Design review of a nanobody against a Providencia DUF2750 domain-containing protein

Target sequence: MNNNLFSPNDKEIKNVHALRPYQQYNYFVGKIADWEQVWSLGDGKNLVTAWNDEKCLFLPLWPAKAFVELCLTGEWANFTPMLFTLKHLMTEILPDMHEANIKVALMMQSDGKKH

Starting nanobody: QVQLVESGGGLVQPGGSLRLSCAASGSTISDYAMGWYRQAPGKQRELVAHISSDGNTYYADSVKGRFTISRDNAKNTVYLQMNSLKPEDTAVYYCNELGGAISDNILLLRLGKGSWGQGTQVTVSS

This is the structural model for those sequences.
Amino acid sequence: MNNNLFSPNDKEIKNVHALRPYQQYNYFVGKIADWEQVWSLGDGKNLVTAWNDEKCLFLPLWPAKAFVELCLTGEWANFTPMLFTLKHLMTEILPDMHEANIKVALMMQSDGKKH
Amino acid sequence: QVQLVESGGGLVQPGGSLRLSCAASGSTISDYAMGWYRQAPGKQRELVAHISSDGNTYYADSVKGRFTISRDNAKNTVYLQMNSLKPEDTAVYYCNELGGAISDNILLLRLGKGSWGQGTQVTVSS
């Protein structure tokens, strides 16, 4: 609990990306509950949010750094993965996002940058 | 702790104009992007305009061409000039600090910022 990051290998990542959306949701929830780690991206201080096709702002979330790294393309290429505890996400980040009407996007893949 | 005070709202006829002000204390706004939001009764809060620390401006489609966001860093204040007001612009208007404005598609969310202010009511009715 005090020293390791969840670090899935390339085979696990590929298998997860092939799952149906609700299965990916369950994978995300299970991993963040077990590891108490949540990842996003930003500039080291601030988090990236983006508009989707429905004109809503969203914050992308992943259970491991390796998923984030696959999305560092295009406009996102110069951002860096950012790690939070599950406690920080639940007690500070999500309440702030609710007040600003920012949704979450779980397990986003690089071809989803249009959302 | 950053505090933001919105002012300049009021009752105005359709086609009228108002200028909102957002005075900041506890933070130097020149270092941040700033945004104006609004919330109509029964609706979620929406970002209508934002301005980067470098002065680049961005607008929601619903207000583009009618609203102008600006900043006066010497007064630690952000403004929203609202022209050609319509009944659908009726809302409570709030300002807030942002981490940055990168593009039309990307907005940086500032962590650890303070709560929202009380807002200023804008009512557009005939």
């Amino acid at each position: 609990m005090n020293n390791n990051l969840f670090s899935p290998n390339d085979k696990e990542i590929k298998n997860v990306h092939a799952l149906r959306p609700y299965q990916q949701y369950n994978y995300f929830v299970g991993k963040i509950a077990d590891w108490e780690q949540v990842w996003s991206l930003g500039d080291g201080k601030n988090l990236v949010t983006a508009w989707n096709d429905e004109k809503c702002l969203f914050l992308p979330l992943w259970p491991a750094k390796a998923f984030v790294e696959l999305c560092l393309t295009g406009e996102w290429a110069n951002f860096t993965p950012m790690l939070f505890t599950l406690k920080h996400l639940m007690t500070e980040i999500l309440p702030d996002m609710h007040e600003a009407n920012i949704k979450v996007a779980l397990m986003m893949q690089s071809d989803g940058k249009k959302h | 702790q950053v505090q933001l005070v919105e002012s300049g709202g009021g009752l105005v006829q359709p086609g009228g104009s108002l200028r909102l002000s957002c005075a900041a204390s506890g933070s130097t706004i020149s270092d941040y992007a700033m945004g104006w939001y609004r919330q109509a009764p029964g609706k979620q809060r929406e970002l209508v305009a934002h301005i980067s620390s470098d002065g680049n401006t961005y607008y929601a489609d619903s207000v583009k061409g009618r609203f102008t966001i600006s900043r006066d860093n010497a007064k630690n204040t952000v403004y929203l000039q609202m022209n050609s007001l319509k009944p659908e612009d009726t809302a409570v208007y709030y300002c807030n600090e942002l981490g940055g404005a990168i593009s039309d598609n990307i907005l940086l969310l500032r962590l650890g910022k303070g709560s929202w202010g009380q807002g200023t009511q804008v009512t557009v009715s005939s």

The starting design lays CDR3 along a target strand, with Asn105, Leu107 and Leu109 pairing backbone to backbone with target Trp51, Thr49 and Leu47. Ile106 and Leu108 rest against target Phe79, Leu111 meets target Leu47 and Phe84, and Ser103 hydrogen-bonds to target Glu75. Framework Gln44 and Trp116 bond to target Lys103 and Glu99.

All structures and binding outcomes here are computed predictions, not measurements. Numbering runs sequentially along each chain, without an antibody scheme, and residues belong to the nanobody unless marked as the target's. Each round mutates the reference, the best design so far, which stays in place unless a replacement is stated.

Round 1. In p.Ser103Lys + p.Asn105Phe + p.Ile106Phe + p.Leu107Ser, the original residues supply the bond to target Glu75, much of the strand pairing, and packing against target Trp51, Trp76 and Phe79. The variant is predicted to lose a great deal of affinity. It cannot be placed reliably on the target, and no single mutation can be blamed.

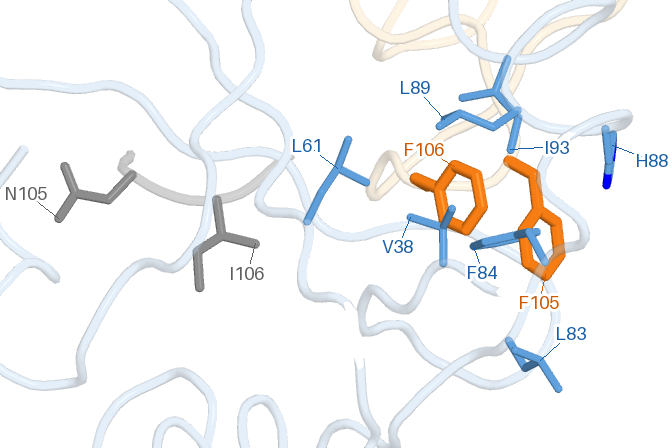
p.Asn105Phe and p.Ile106Phe are overlaid on the earlier pose near target Leu83, Phe84 and Ile93, with old side chains gray, new ones orange and target residues blue. Only one of the repeated predictions is pictured each time, with dashes for its possible hydrogen bonds; the text counts only contacts that most of the models share.

Round 2. p.Tyr58Asp replaces a CDR2 aromatic that has no persistent contact with the target. The modeled interface is likely worse than the reference's. The variant's pose is uncertain, and the contacts offer no explanation.

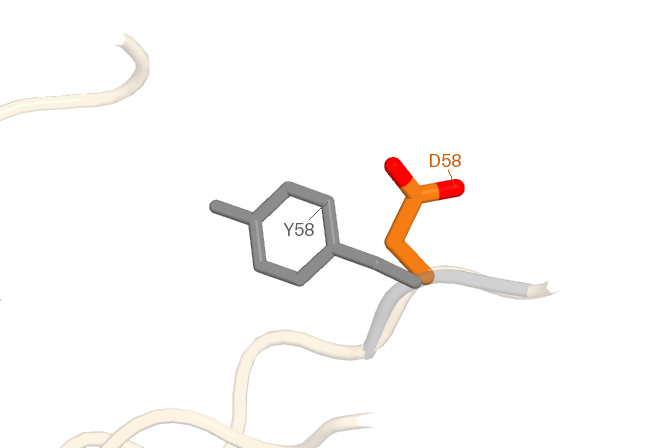
p.Tyr58Asp is overlaid on the earlier pose, with no target residue close enough to draw.

Round 3. p.Gly99Thr adds a side chain to a CDR3 position that only grazes target Asn46. The prediction is much looser binding, with no dependable pose. Glycine may permit a backbone shape or close approach that a branched residue cannot.

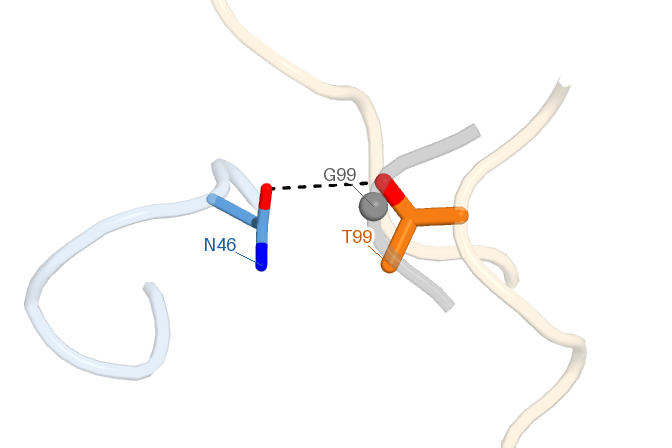
p.Gly99Thr is shown with target Asn46.

Round 4. In p.Asp104Met + p.Ile106Tyr + p.Leu108His + p.Arg110Leu, Asp104 and Arg110 merely brush target Trp51 and Asn46, while Ile106 and Leu108 cover the patch around target Phe79. The nanobody may well bind far less avidly, according to the model, and no clear pose emerges. Polar rings could fit that patch poorly, but their effect is not isolated.

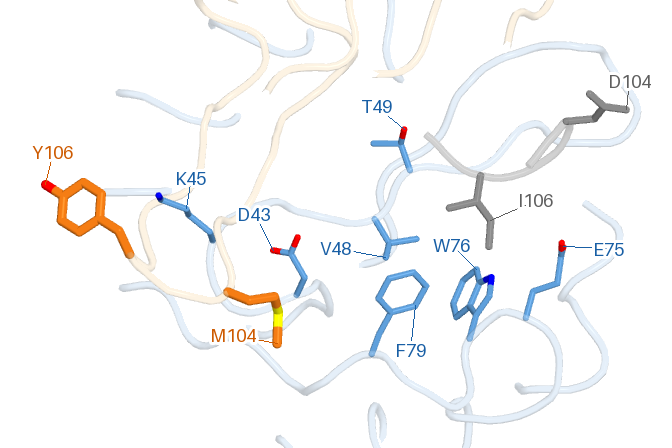
p.Asp104Met and p.Ile106Tyr are overlaid on the earlier pose near target Val48, Glu75, Trp76 and Phe79.

Round 5. p.Arg110Asn shortens and neutralizes a side chain that lightly touches target Asn46. When modeled, the complex is strongly destabilized and has no settled arrangement. So light a contact does not explain this, though the positive charge might complement the target's nearby acidic residues.

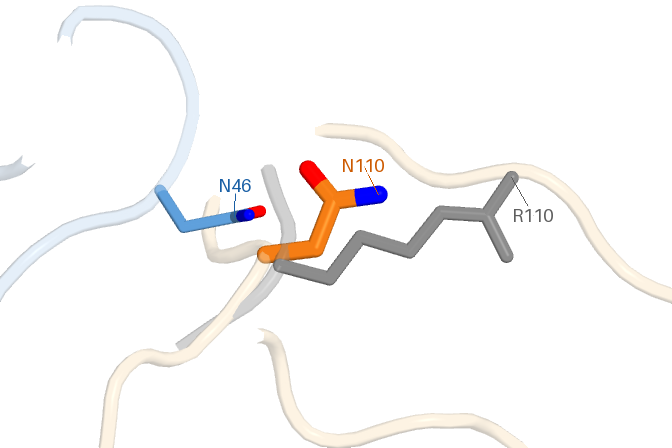
p.Arg110Asn is shown with target Asn46.

Round 6. p.Ser103His puts a ring in place of the hydroxyl that bonds to target Glu75. The variant appears, in the model, to underperform the reference. His103 finds no lasting partner, and His50 loses its contact with target Trp51. The ring probably cannot present a donor where the carboxylate needs it.

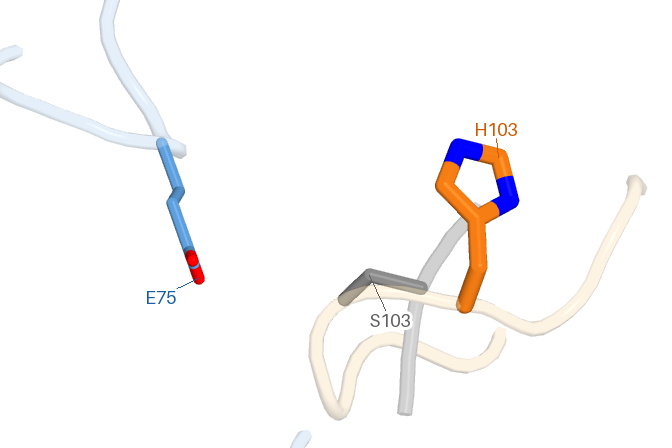
p.Ser103His is shown with target Glu75.

Round 7. p.Gly99Ile places a hydrophobic side chain at the glycine skimming target Asn46. Affinity is predicted to fall sharply, and the pose is unreliable. Threonine and isoleucine differ in polarity but both branch near the backbone, which suggests a problem of room or conformation.

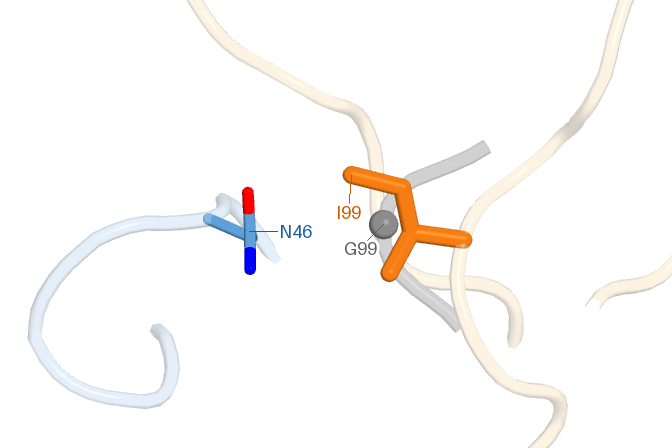
p.Gly99Ile is shown with target Asn46.

Round 8. p.Lys113Ser removes a CDR3 charge with no regular partner on the target. The computed interface is likely far worse than the reference's, and the variant has no trustworthy placement. Direct contacts do not account for this, although, as in round 5, CDR3 loses a positive charge.

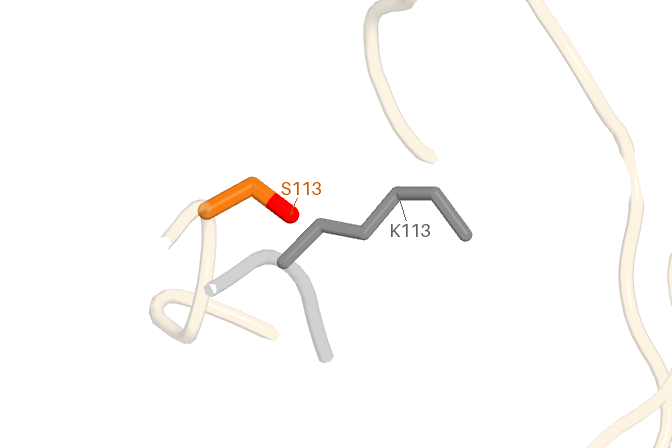
p.Lys113Ser is shown with no target residue within drawing range.

Round 9. p.Gly99Asn + p.Asp104Gly + p.Ile106Val + p.Leu109Ile alters light contacts with target Asn46 and Trp51, Ile106's packing against target Glu75, Trp76 and Phe79, and Leu109, which pairs with target Leu47 and touches target Thr49 and Ile102. Predicted binding is much looser, with no convincing pose. Losing Gly99 could suffice, given rounds 3 and 7, but the other mutations may contribute.

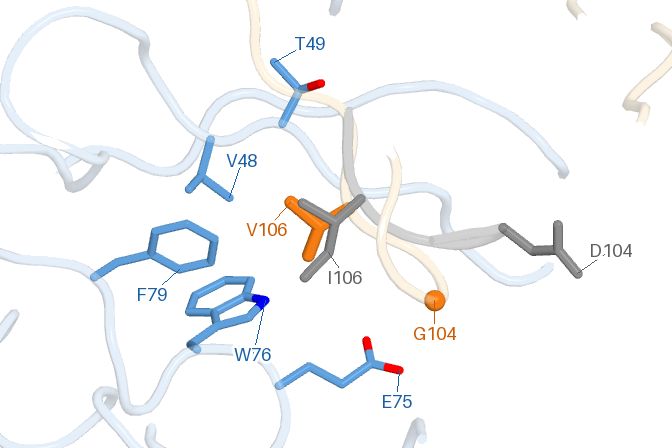
p.Ile106Val and p.Asp104Gly are shown with target Val48, Thr49, Glu75, Trp76 and Phe79.

Round 10. p.Ser103Asn swaps the hydroxyl bonded to target Glu75 for an amide. The model suggests the nanobody may well bind more avidly, and this variant becomes the reference. Asn103 keeps the hydrogen bond, and Asn105 now bonds to the same glutamate. The amide plausibly holds the loop where both residues can reach the carboxylate.

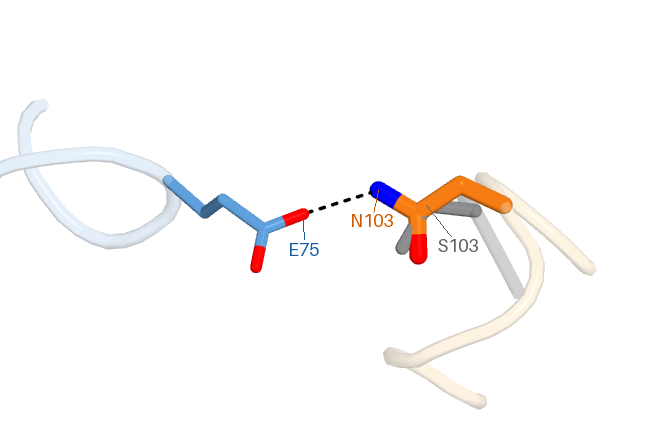
p.Ser103Asn is shown with target Glu75.

Round 11. p.Leu109Tyr enlarges a residue that pairs with target Leu47 and lies against target Thr49, Met97 and Ile102. The modeled complex is stabilized, and the variant becomes the reference. Tyr109 retains the pairing and the contacts with target Met97 and Ile102, exchanging target Thr49 for Asp96. The longer aromatic side chain seems to bridge from strand to helix, covering nonpolar surface while bringing a polar tip toward the aspartate.

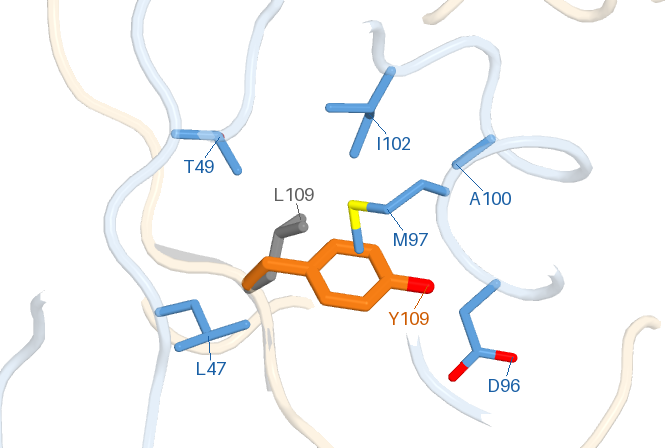
p.Leu109Tyr is shown with target Leu47, Thr49, Asp96, Met97 and Ile102.

Round 12. p.Asn103Gly removes the amide bonded to target Glu75. The variant is expected to bind less well than the reference. Gly103 has no stable contact, and a new backbone bond between Leu111 and target Lys45 does not compensate. As with histidine, losing the bond to the glutamate is the likely cost.

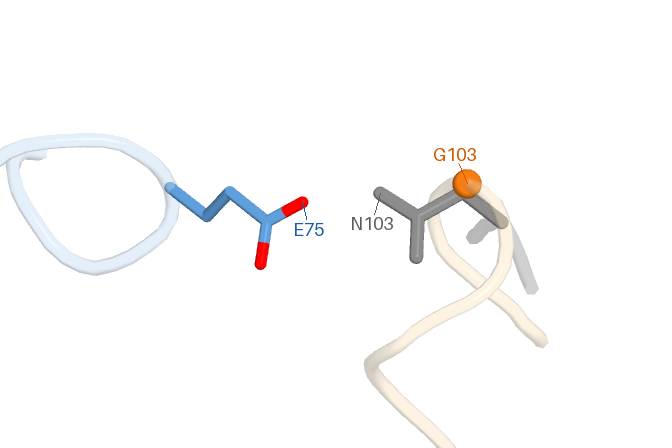
p.Asn103Gly is shown with target Glu75.

Round 13. p.Tyr58Asp is applied to the updated reference, where Tyr58 still has no consistent target contact. Predicted affinity drops greatly. Asp58 finds no lasting partner either, so the contacts leave the loss unexplained.

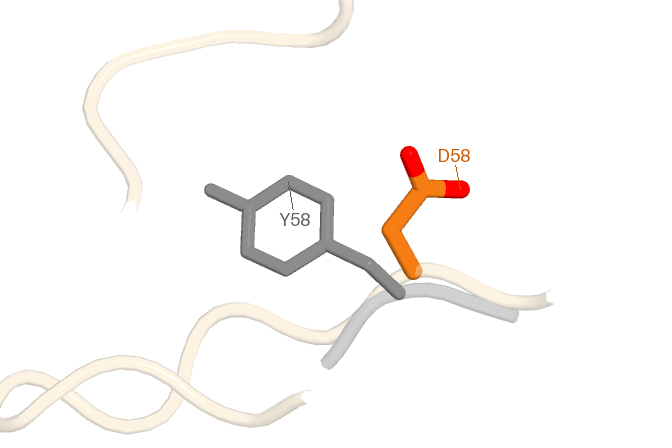
p.Tyr58Asp is shown with no target residue near enough to draw.

Round 14. p.Asp104Asn neutralizes a residue at the edge of target Trp51. The modeled interface is likely worse than the reference's. Asn104 makes the same glancing contact, so no cause is evident.

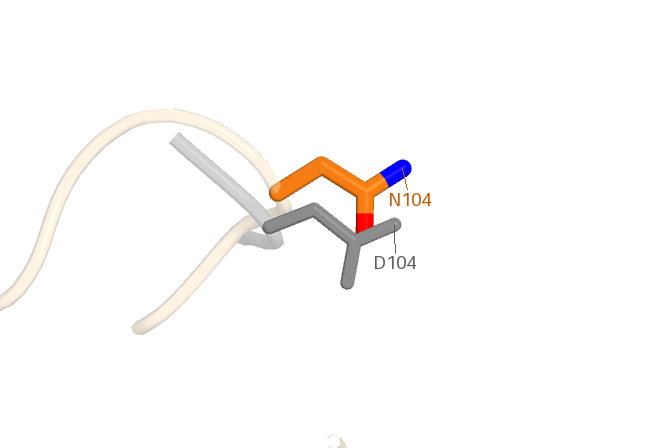
p.Asp104Asn is shown without target residues, none being close enough to draw.

Round 15. p.Gly100Arg adds a long cationic side chain at a CDR3 position with no sustained target contact. The variant is predicted to bind about as tightly as the reference and is not retained. Arg100 gains no stable partner. Framework Leu47 moves from target Trp51 to target Glu99 and Ala100, Gln44 leaves target Asn101, and Asp61 loses a salt bridge to target Lys55. These exchanges may roughly cancel.

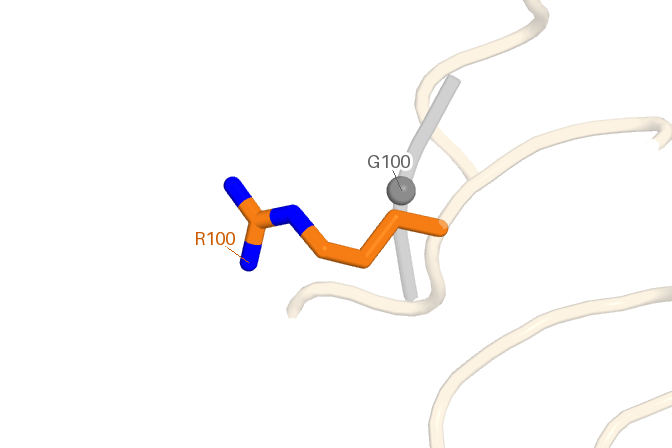
p.Gly100Arg is shown with no target residue in drawing range.

Round 16. p.Thr28Ile changes a CDR1 residue that does not engage the target. The model suggests the nanobody may well bind much as before, and the mutation is not kept. Ile28 also stays out of the interface, which probably explains the tolerance.

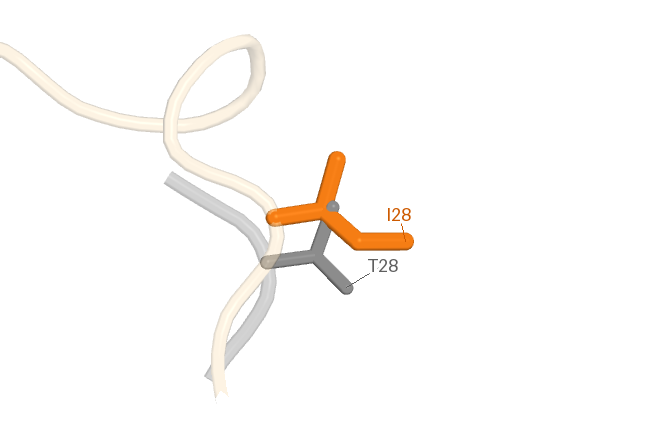
p.Thr28Ile is shown with no target residue close enough to include.

Round 17. p.Leu108Phe enlarges the side chain nestled among target Asn46, Val48 and Phe79. In the model, the complex is strongly destabilized. Phe108 keeps those neighbors and reaches target Asp43, but Asn105 loses its bond to target Glu75. The ring may be too bulky, displacing the loop despite touching more of the target.

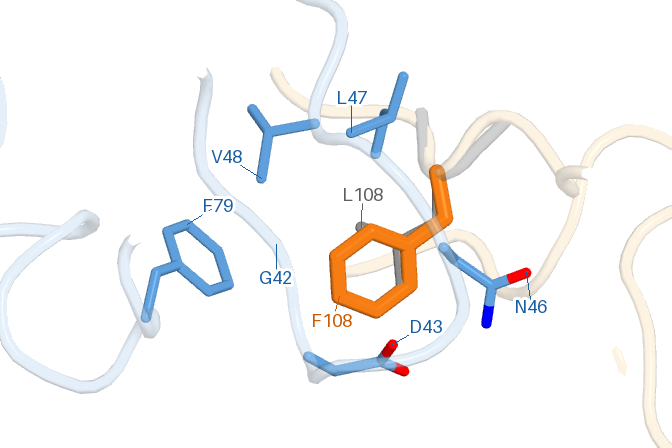
p.Leu108Phe is shown with target Asp43, Asn46, Val48 and Phe79.

Round 18. p.Asn56Val + p.Tyr58Asp + p.Gly100Arg + p.Asp104Tyr changes three residues without persistent target contacts, along with Asp104, which brushes target Trp51. The variant appears, by prediction, to outbind the reference and replaces it. Arg100 now forms a salt bridge with target Asp43, Asp58 grazes target Lys55, Tyr104 only skims target Trp51, and Val56 remains unengaged. Tyr37 gains contact with target Ala100 and Gln44 bonds to target His98, while the framework contacts lost in round 15 disappear again. The salt bridge may help, but p.Gly100Arg alone was neutral and p.Tyr58Asp alone unfavorable, so the gain can be credited only to the combination.

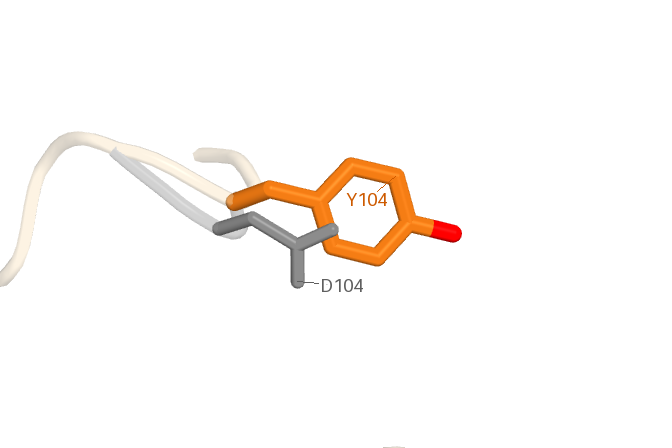
p.Asp104Tyr is shown with no target residue close enough to draw.

The best design carries p.Asn56Val + p.Tyr58Asp + p.Gly100Arg + p.Ser103Asn + p.Asp104Tyr + p.Leu109Tyr. It is predicted to bind far better than the starting nanobody, with a confidently modeled interface.

Final nanobody: QVQLVESGGGLVQPGGSLRLSCAASGSTISDYAMGWYRQAPGKQRELVAHISSDGVTDYADSVKGRFTISRDNAKNTVYLQMNSLKPEDTAVYYCNELGRAINYNILLYRLGKGSWGQGTQVTVSS

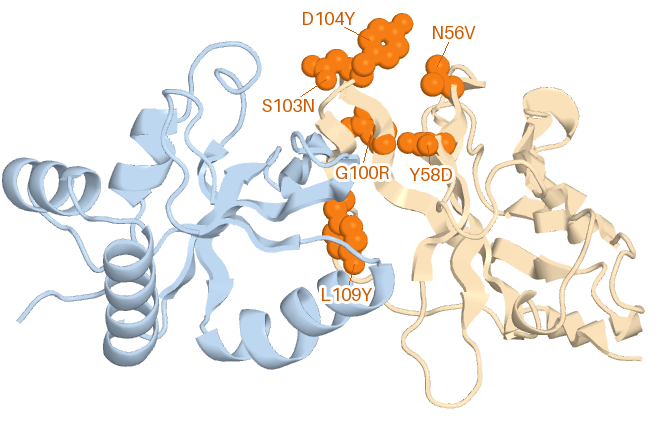
The final complex shows the target in pale blue, the nanobody in pale orange and side chains that differ from the start as orange spheres.

The predictions favor a CDR3 that pairs with target Leu47, Thr49 and Trp51 through positions 109, 107 and 105. Aliphatic side chains line this strand: Ile106 against target Phe79, Leu107 against target Trp51 and Leu57, Leu108 against target Val48, and Leu111 against target Leu47, Phe84 and Ile93. Position 109 favors tyrosine, which covers target Met97 and Ile102 and, in the final model, hydrogen-bonds to target Asp96. Target Glu75 favors compact donors, with Asn103 the best tested and Asn105 alongside. Arg100 can pair with target Asp43 in the final combination, while framework Tyr37, Gln44 and Trp116 engage target Ala100, His98 and Glu99.

The predictions argue against branched residues at 99, histidine or glycine at 103, phenylalanine at 108, and p.Asp104Asn or p.Tyr58Asp alone. They also favor keeping Arg110 and Lys113, even though these make little or no direct contact with the target.